Side-chain substitutions in a minibinder against a biotin carboxyl carrier protein

The target is the biotin carboxyl carrier protein subunit of acetyl-CoA carboxylase from Flavobacteriaceae.

Target sequence: MPKAFQTKVNDEFEFDFSEEDIQKQDLINISQNDCHLIFKNQSHLLQVVKKDLLEKTYQVKIDSNIYEVKISNQLDLLIKKLGLSLGKAHLENEIKAPMPGVILEINVEEGQNVKAGESLLVLEAMKMENTITASNDASIKSISVTQGQTVAKNELLIELE

Starting binder sequence: SDDDESEESIARIVGLAVFRLMLEDFVELLRRRRRNGDDDDDEELIENWPDYEPVARRLFRRR

Predicted structure:
């Protein structure tokens, strides 16, 4: 069975596309960042303004209009649904190491209330100090690491509530 | 209104075009990785794209 892929355009329109939909589209690449797109019986120049494959978000320009397009797979959609159902506890309430490194400082304690932007800990990676901050107001539920501990990418550091 | 329907129709066409472009870029990333070996940045990106690789390979292998 084909997998469902959701595409959101300008945070306003959502579409589910199939592999067949992609195959039927008349798109002619000119260069890495420029394509001809046919609609309304005319060829339009689509220019890629920004690419972010990690976030699955592109910005494109057509006829002086900017479109921001984001793609979600089934896992992304499931995470979004679980976040809405569970109060967004999984992604925003778990602070994980963005890269392997060593914990230099832990600036919070269990039970502490923190505000968005407040420093939680400092991770040393690649000879750089990376300060990890809270993305939203929360309370510290638990701290899974200690100063001096070596951590792997995606290792749980702090759980928020 | 007709304006809303036209805007949505254009958005659909644009979204589909960009989806195809992202798949092409992903396939090129996989080809680059095979030539240059693994990179930590590439590995993270590949982990976020596992469902797209079979689709992309089918779409672009047929040529």
């Amino acid at each position: 069975m084909p997998k469902a892929f959701q595409t959101k355009v300008n945070d306003e329109f959502e579409f589910d596309f199939s592999e067949e939909d992609i195959q039927k589209q008349d798109l002619i690449n000119i260069s890495q960042n420029d394509c001809h797109l046919i609609f309304k019986n005319q060829s339009h120049l689509l220019q890629v303004v920004k690419k972010d494959l990690l976030e699955k978000t592109y910005q494109v320009k057509i006829d002086s209009n900017i479109y921001e397009v984001k793609i979600s797979n089934q896992l992304d959609l499931l995470i979004k649904k679980l976040g809405l159902s569970l109060g967004k506890a999984h992604l925003e309430n778990e602070i994980k190491a963005p890269m392997p490194g060593v914990i230099l400082e832990i600036n919070v304690e269990e039970g502490q209330n923190v505000k968005a932007g407040e420093s939680l800990l400092v991770l040393e990676a690649m000879k750089m100090e990376n300060t990890i901050t809270a993305s939203n107001d929360a309370s510290i539920k638990s701290i899974s690491v200690t100063q001096g501990q070596t951590v792997a990418k995606n290792e749980l550091l702090i759980e928020l509530e | 209104s007709d304006d809303d329907e036209s805007e949505e129709s254009i958005a659909r066409i644009v979204g589909l075009a960009v989806f195809r472009l992202m798949l092409e870029d992903f396939v090129e990333l996989l080809r680059r990785r095979r030539r240059n070996g693994d990179d930590d940045d590439d590995e993270e990106l590949i982990e976020n794209w596992p469902d797209y690789e079979p689709v992309a390979r089918r779409l672009f292998r047929r040529r």

All the structures and effects described here come from computational prediction, not from measurement.

The first variant carries M22A and E24K, both in the binder's first helix. Met22 rests against the target's Lys56, Thr57, Tyr58 and Ile71, while Glu24 only grazes its Asn29. The predicted call is that binding stays about the same, so the starting design remains the reference. Of those partners, Ala22 keeps only Tyr58, and Lys24 is as peripheral as the glutamate was. The contacts do not explain why losing the methionine costs so little.

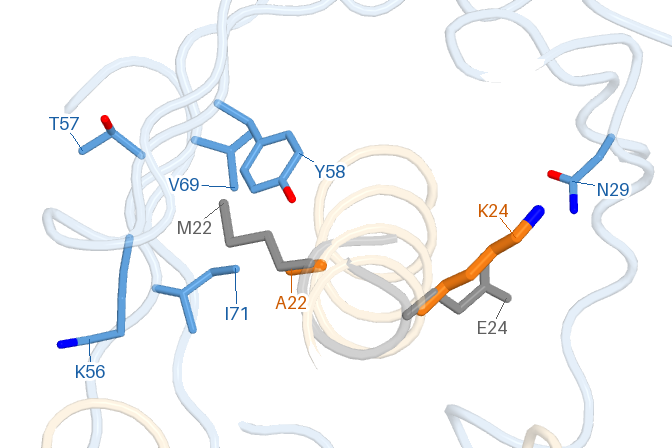
M22A and E24K near target Asn29, Lys56, Tyr58 and Ile71, with old side chains in gray, new ones in orange and target residues in blue. The close-ups each come from a single predicted structure, whose polar contacts are dashed; some don't hold up in repeat predictions, and the text doesn't count them.

The next variant combines R20H and R62V. Binder Arg20 lies against the target's Ile22 and Leu27 and hydrogen-bonds to its Gln25 backbone, while Arg62, in the tail, brushes target Gln23. The binder is modelled to bind as before, and the reference stays. His20 loses the hydrogen bond but keeps both nonpolar neighbours, and Val62 makes no lasting contact, which suggests that this bond is dispensable.

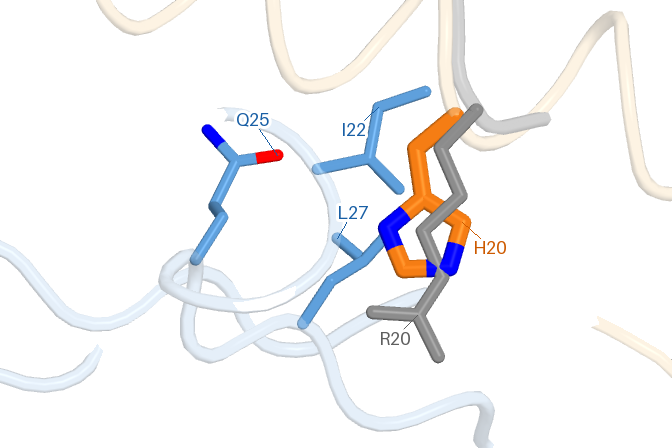
R20H beside target Ile22, Gln25 and Leu27.

V18A and N48Y change the first and second helices. Binder Val18 sits against the target's Tyr58, Val60 and Val69, and Asn48 only skims its Leu54, Lys56 and Asn73. Affinity is estimated to be higher than that of the reference, and both substitutions are carried forward. Ala18 gives up Val60. Tyr48 reaches target Met99 and hydrogen-bonds to the Pro98 backbone, while its own backbone bonds to Lys56. A large ring filling an underused site is a plausible reason, though the alanine may contribute too.

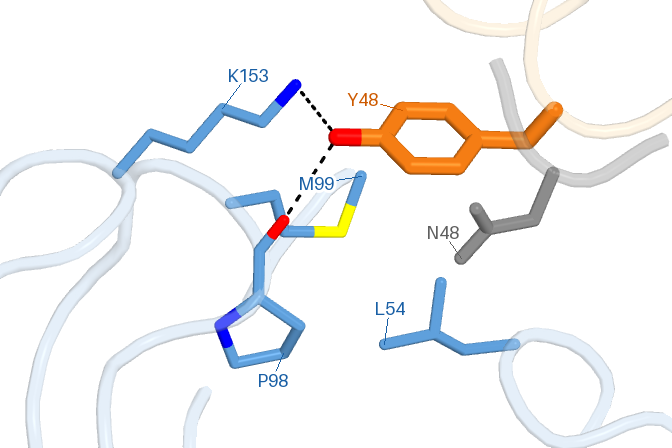
N48Y with target Leu54, Pro98, Met99 and Lys153.

V14D and R20L come next. Binder Val14 contacts the target's Ile62 and Tyr67, and Arg20 still bonds to the target's Gln25 backbone. Binding is expected to decrease, so neither is kept. Asp14 has the same neighbours as the valine, while Leu20 touches target Ile22, Gln25 and Leu27 without a hydrogen bond. Since the histidine variant lost that bond harmlessly, the likelier problem is aspartate, whose charge is costly to remove from water and set against nonpolar groups.

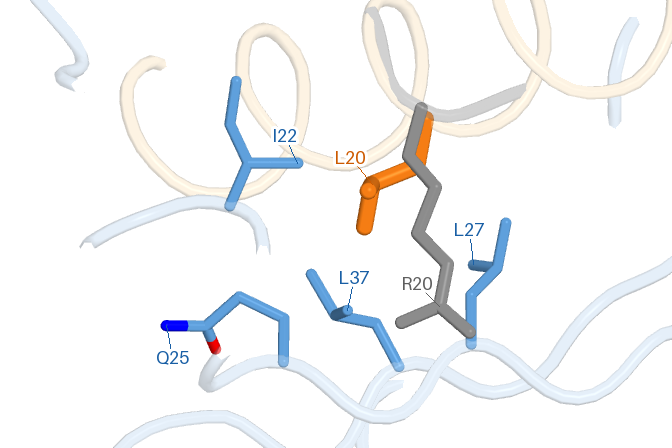
R20L among target Ile22, Gln25, Leu27 and Leu37.

E44M and Y48V both alter the second helix. Binder Glu44 has no steady partner, whereas Tyr48 engages the target's Lys56, Pro98 and Met99. With these in place, the binder is predicted to underperform the reference, and both are dropped. Met44 and Val48 each settle against target Leu54, but the tyrosine's contacts disappear. Valine is probably too short to reach the Pro98 loop.

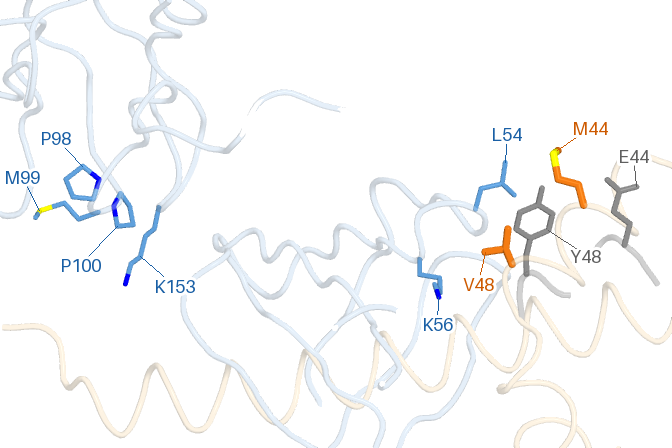
Y48V and E44M near target Leu54, Lys56, Pro98 and Met99.

Another variant pairs E8M with A17L. Binder Glu8 lies along the target's Phe13 and Phe15, and Ala17 touches its Leu37 and makes a backbone hydrogen bond to its Gln25. The pair is expected to leave binding roughly as is, and the reference is unchanged. Met8 keeps both phenylalanines. Leu17 meets target Leu27 and Leu46, but binder residues 13, 17 and 20 lose their bonds to Gln25, so new packing may simply offset lost hydrogen bonding.

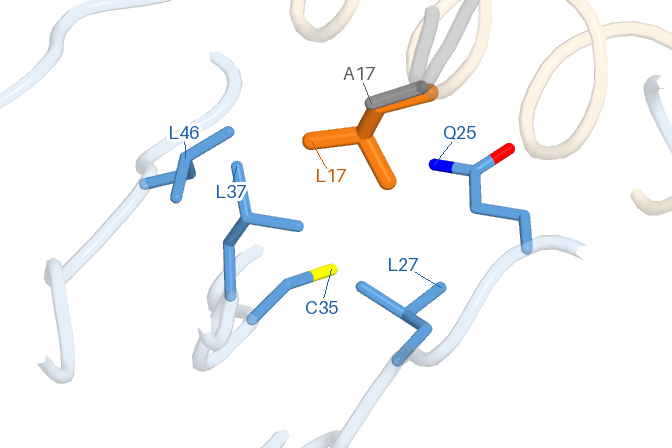
A17L with target Gln25, Leu27, Leu37 and Leu46.

V14A and W49F each shrink a side chain. Binder Val14 adjoins the target's Ile62 and Tyr67, and Trp49, in the loop after the second helix, rests on its Leu53 and Lys56. The prediction is enhanced binding, and this variant becomes the reference. Ala14 retains only Tyr67, while Phe49 keeps the tryptophan's partners and adds target Leu54. Smaller nonpolar groups may let the binder seat more closely, though the two effects cannot be separated.

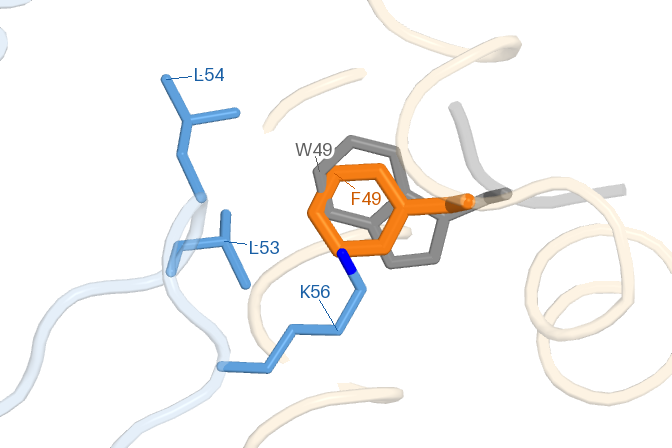
W49F against target Leu53, Leu54 and Lys56.

G15L and D51Q follow. Binder Gly15 faces the target's Thr7, Val9, Phe17 and Val69 with only faint contact, and Asp51, in a loop, brushes its Phe5 and Asn73. The modelled binder now binds far less readily, and the variant is discarded. Leu15 presses against target Thr7, Phe15 and Phe17, neighbouring binder Leu16 loses target Ile22 and Gln25, and Gln51 hardly meets the target. Glycine probably lets the helix lie close to the target's strands, and leucine may wedge it away despite adding contacts.

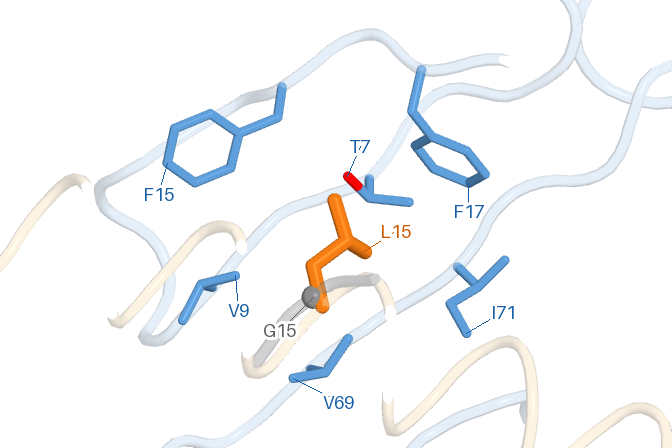
G15L facing target Thr7, Val9, Phe15, Phe17 and Val69.

L23D is then tried with Y48V. Binder Leu23 lightly touches the target's Ile22, while Tyr48 spans its Leu54, Lys56, Pro98 and Met99. The estimated affinity is far lower than that of the reference, which stands. Asp23 finds no steady partner, Val48 again falls short of Pro98 and Met99, and binder residues 13 and 17 lose their backbone bonds to target Gln25. The drop exceeds that of the earlier Val48 variant, so a charge at 23 may add its own cost.

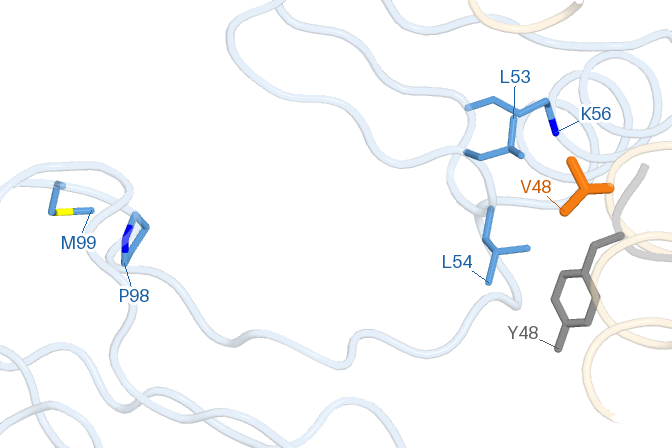
Y48V near target Leu54, Lys56, Pro98 and Met99.

The next pair is D4P and F19L. Asp4, near the binder's amino terminus, has no regular contact, and Phe19 sits among the target's Phe5, Ile22 and Ile71. Binding is expected to increase relative to the reference, and both are adopted. Pro4 just reaches target Lys40. Leu19 keeps the ring's partners and adds target Phe17, while binder Leu23 gains target Phe5. Leucine may fit this hydrophobic pocket better than a rigid ring, although the proline could also matter.

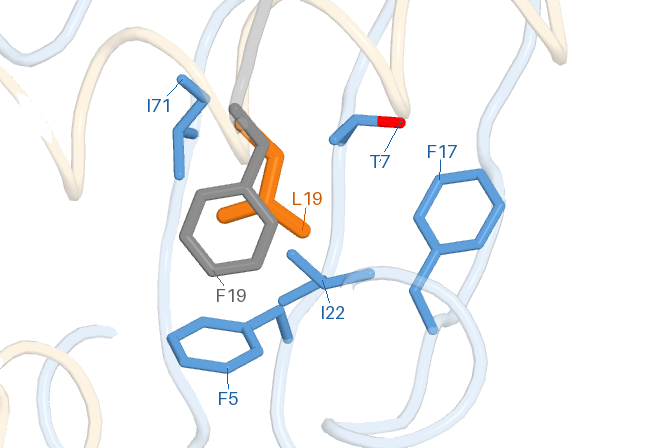
F19L amid target Phe5, Phe17, Ile22 and Ile71.

A11Y and M22F put aromatic rings on the first helix. Binder Ala11 nestles among the target's Val9, Phe13, Phe15 and Tyr67, and Met22 now touches its Leu53, Tyr58 and Ile71. This binder is predicted to underperform the reference and is set aside. Tyr11 gains no new partner and Phe22 adds target Lys56, but binder Glu8 loses target Phe13 and binder Leu19 loses target Ile71. Either ring could be crowding its neighbours off the surface.

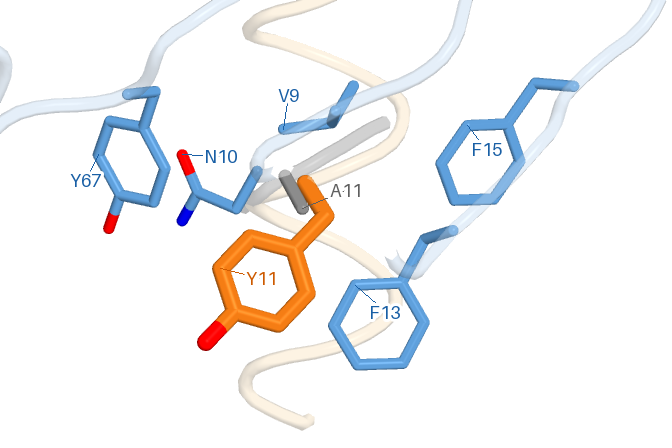
A11Y among target Val9, Phe13, Phe15 and Tyr67.

M22F is next combined with Y52D. Binder Met22 has the same partners as before, and Tyr52, in the third helix, lies against the target's Phe5 and Lys56 and hydrogen-bonds to its Asp76 and Asn73 backbone. The pair is expected to weaken binding greatly and is not kept. Phe22 again adds target Lys56. Asp52 forms a salt bridge with that lysine and bonds to Asn73, but it loses Phe5 and sits near the like-charged Asp76. The salt bridge apparently cannot make up for the lost ring and the repulsion.

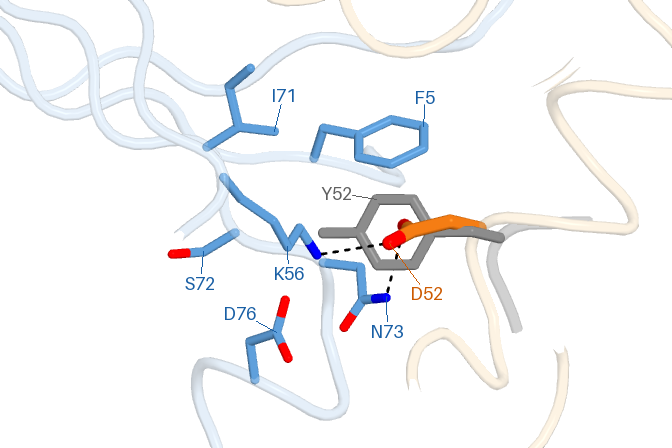
Y52D with target Phe5, Lys56, Asn73 and Asp76.

E24R and Y48W make up the next variant. Binder Glu24 still only grazes the target's Asn29, while Tyr48 touches its Pro98 and makes a backbone bond to its Lys56. The predicted call is stronger binding, making this the new reference. Arg24 hydrogen-bonds to target Asn29 and the Gln32 backbone, despite lying near the positive Lys51. Trp48 keeps the Lys56 bond, covers target Leu54, Pro98 and Met99, and bonds to the Leu54 backbone. Both may help. The earlier lysine variant was neutral, so any benefit at 24 probably reflects arginine's hydrogen bonding more than its charge.

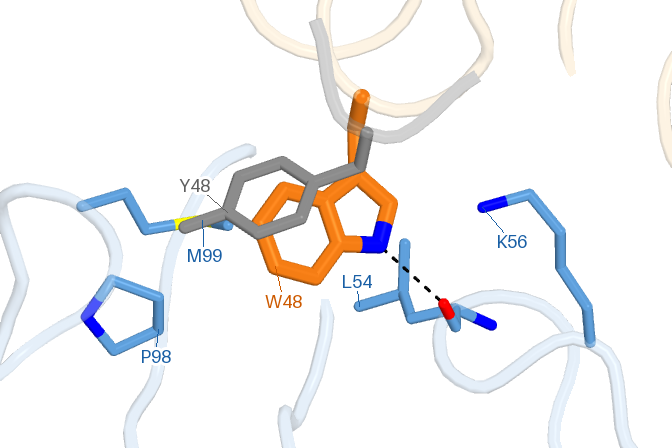
Y48W with target Leu54, Lys56, Pro98 and Met99.

A11Y is now paired with L21I. Binder Ala11 sits by the target's Val9, Phe13, Phe15 and Tyr67, and Leu21 contacts its Leu27 and Cys35. The binder is modelled to bind less readily, so the reference holds. Ile21 exchanges Cys35 for target Val48 and Tyr58. Tyr11 again gains nothing, and binder Glu7 and Glu8 both lose target Phe13, which fits the idea that a ring here displaces the start of the helix.

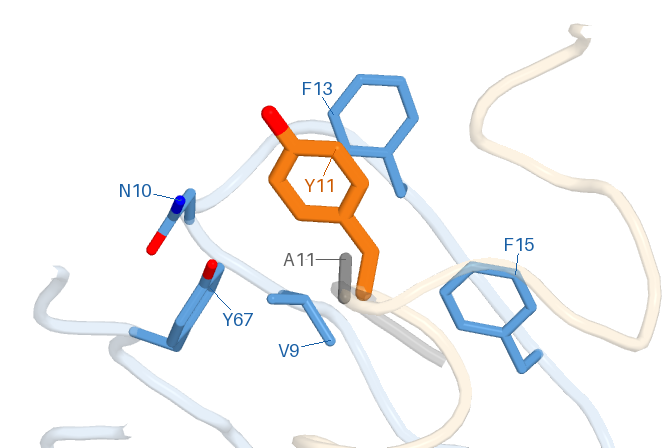
A11Y beside target Val9, Asn10, Phe13, Phe15 and Tyr67.

M22F and F26L lie one helical turn apart. Binder Met22 meets the target's Leu53, Tyr58 and Ile71, and Phe26 only skims that leucine. Affinity is estimated to be lower than that of the reference, and neither is retained. Leu26 remains marginal, and Phe22 adds target Lys56 while binder Leu19 loses target Ile71, as in every Phe22 variant. Crowding by the ring is plausible, though removing Phe26 could also affect the binder's own fold.

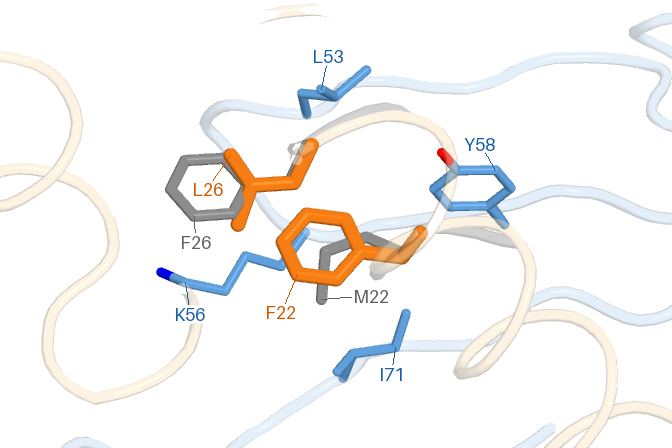
M22F and F26L near target Leu53, Lys56, Tyr58 and Ile71.

L21I is also tried with Y52D. Binder Leu21 rests on the target's Leu27 and Cys35, and Tyr52 engages its Phe5, Lys56, Asn73 and Asp76. Binding is expected to fall sharply, and the reference stays. Ile21 keeps its partners and adds target Val48 and Tyr58. Asp52 again pairs with Lys56 and this time retains Phe5, but the bond to Asp76 is gone. Both Asp52 variants suffer large predicted losses with different companions, which points to the tyrosine's bulk and hydrogen bonding as important.

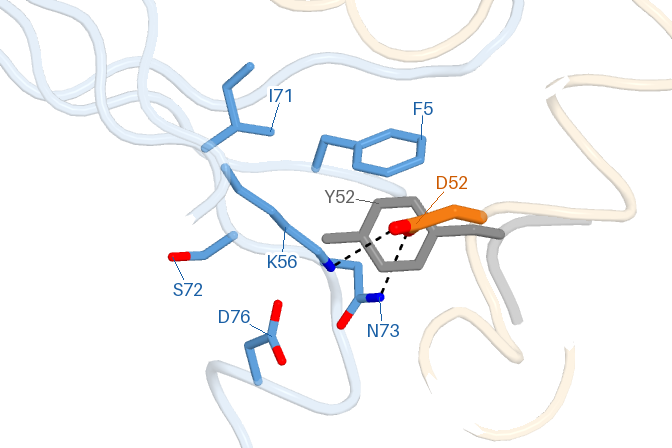
Y52D near target Phe5, Lys56, Ile71, Asn73 and Asp76.

The best design overall is the one reached with E24R and Y48W. It differs from the start by D4P, V14A, V18A, F19L, E24R, N48W and W49F, and it is predicted to bind far better, with a confidently modelled interface.

Final binder sequence: SDDPESEESIARIAGLAALRLMLRDFVELLRRRRRNGDDDDDEELIEWFPDYEPVARRLFRRR

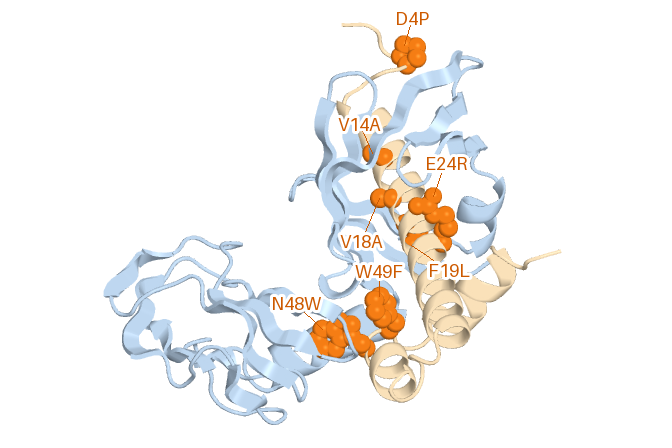
The whole final complex, with the target in pale blue, the binder in pale orange and side chains that differ from the start as orange spheres.

Although no substitution is tested alone, the predictions favor a first helix that lies close to the target's hydrophobic strands. That means small residues at binder positions 11, 14, 15 and 18, leucine at 19 among target Phe5, Phe17, Ile22 and Ile71, and nonpolar, nonaromatic side chains at 21 to 23. At the polar edge, the best design has binder Arg24 bonding to target Asn29 and Gln32, and it keeps the salt bridges from binder Asp25 to target Lys51 and from binder Arg58 to target Glu19.

Beyond that helix, the predictions favor aromatic residues: tryptophan at binder position 48 to reach target Pro98 and Met99, phenylalanine at 49 against target Leu53 and Leu54, and tyrosine at 52 between target Phe5 and Asp76. They argue against added bulk at binder positions 11, 15 and 22, a short side chain at 48, and aspartate at 14, 23 or 52, even where it offers a salt bridge.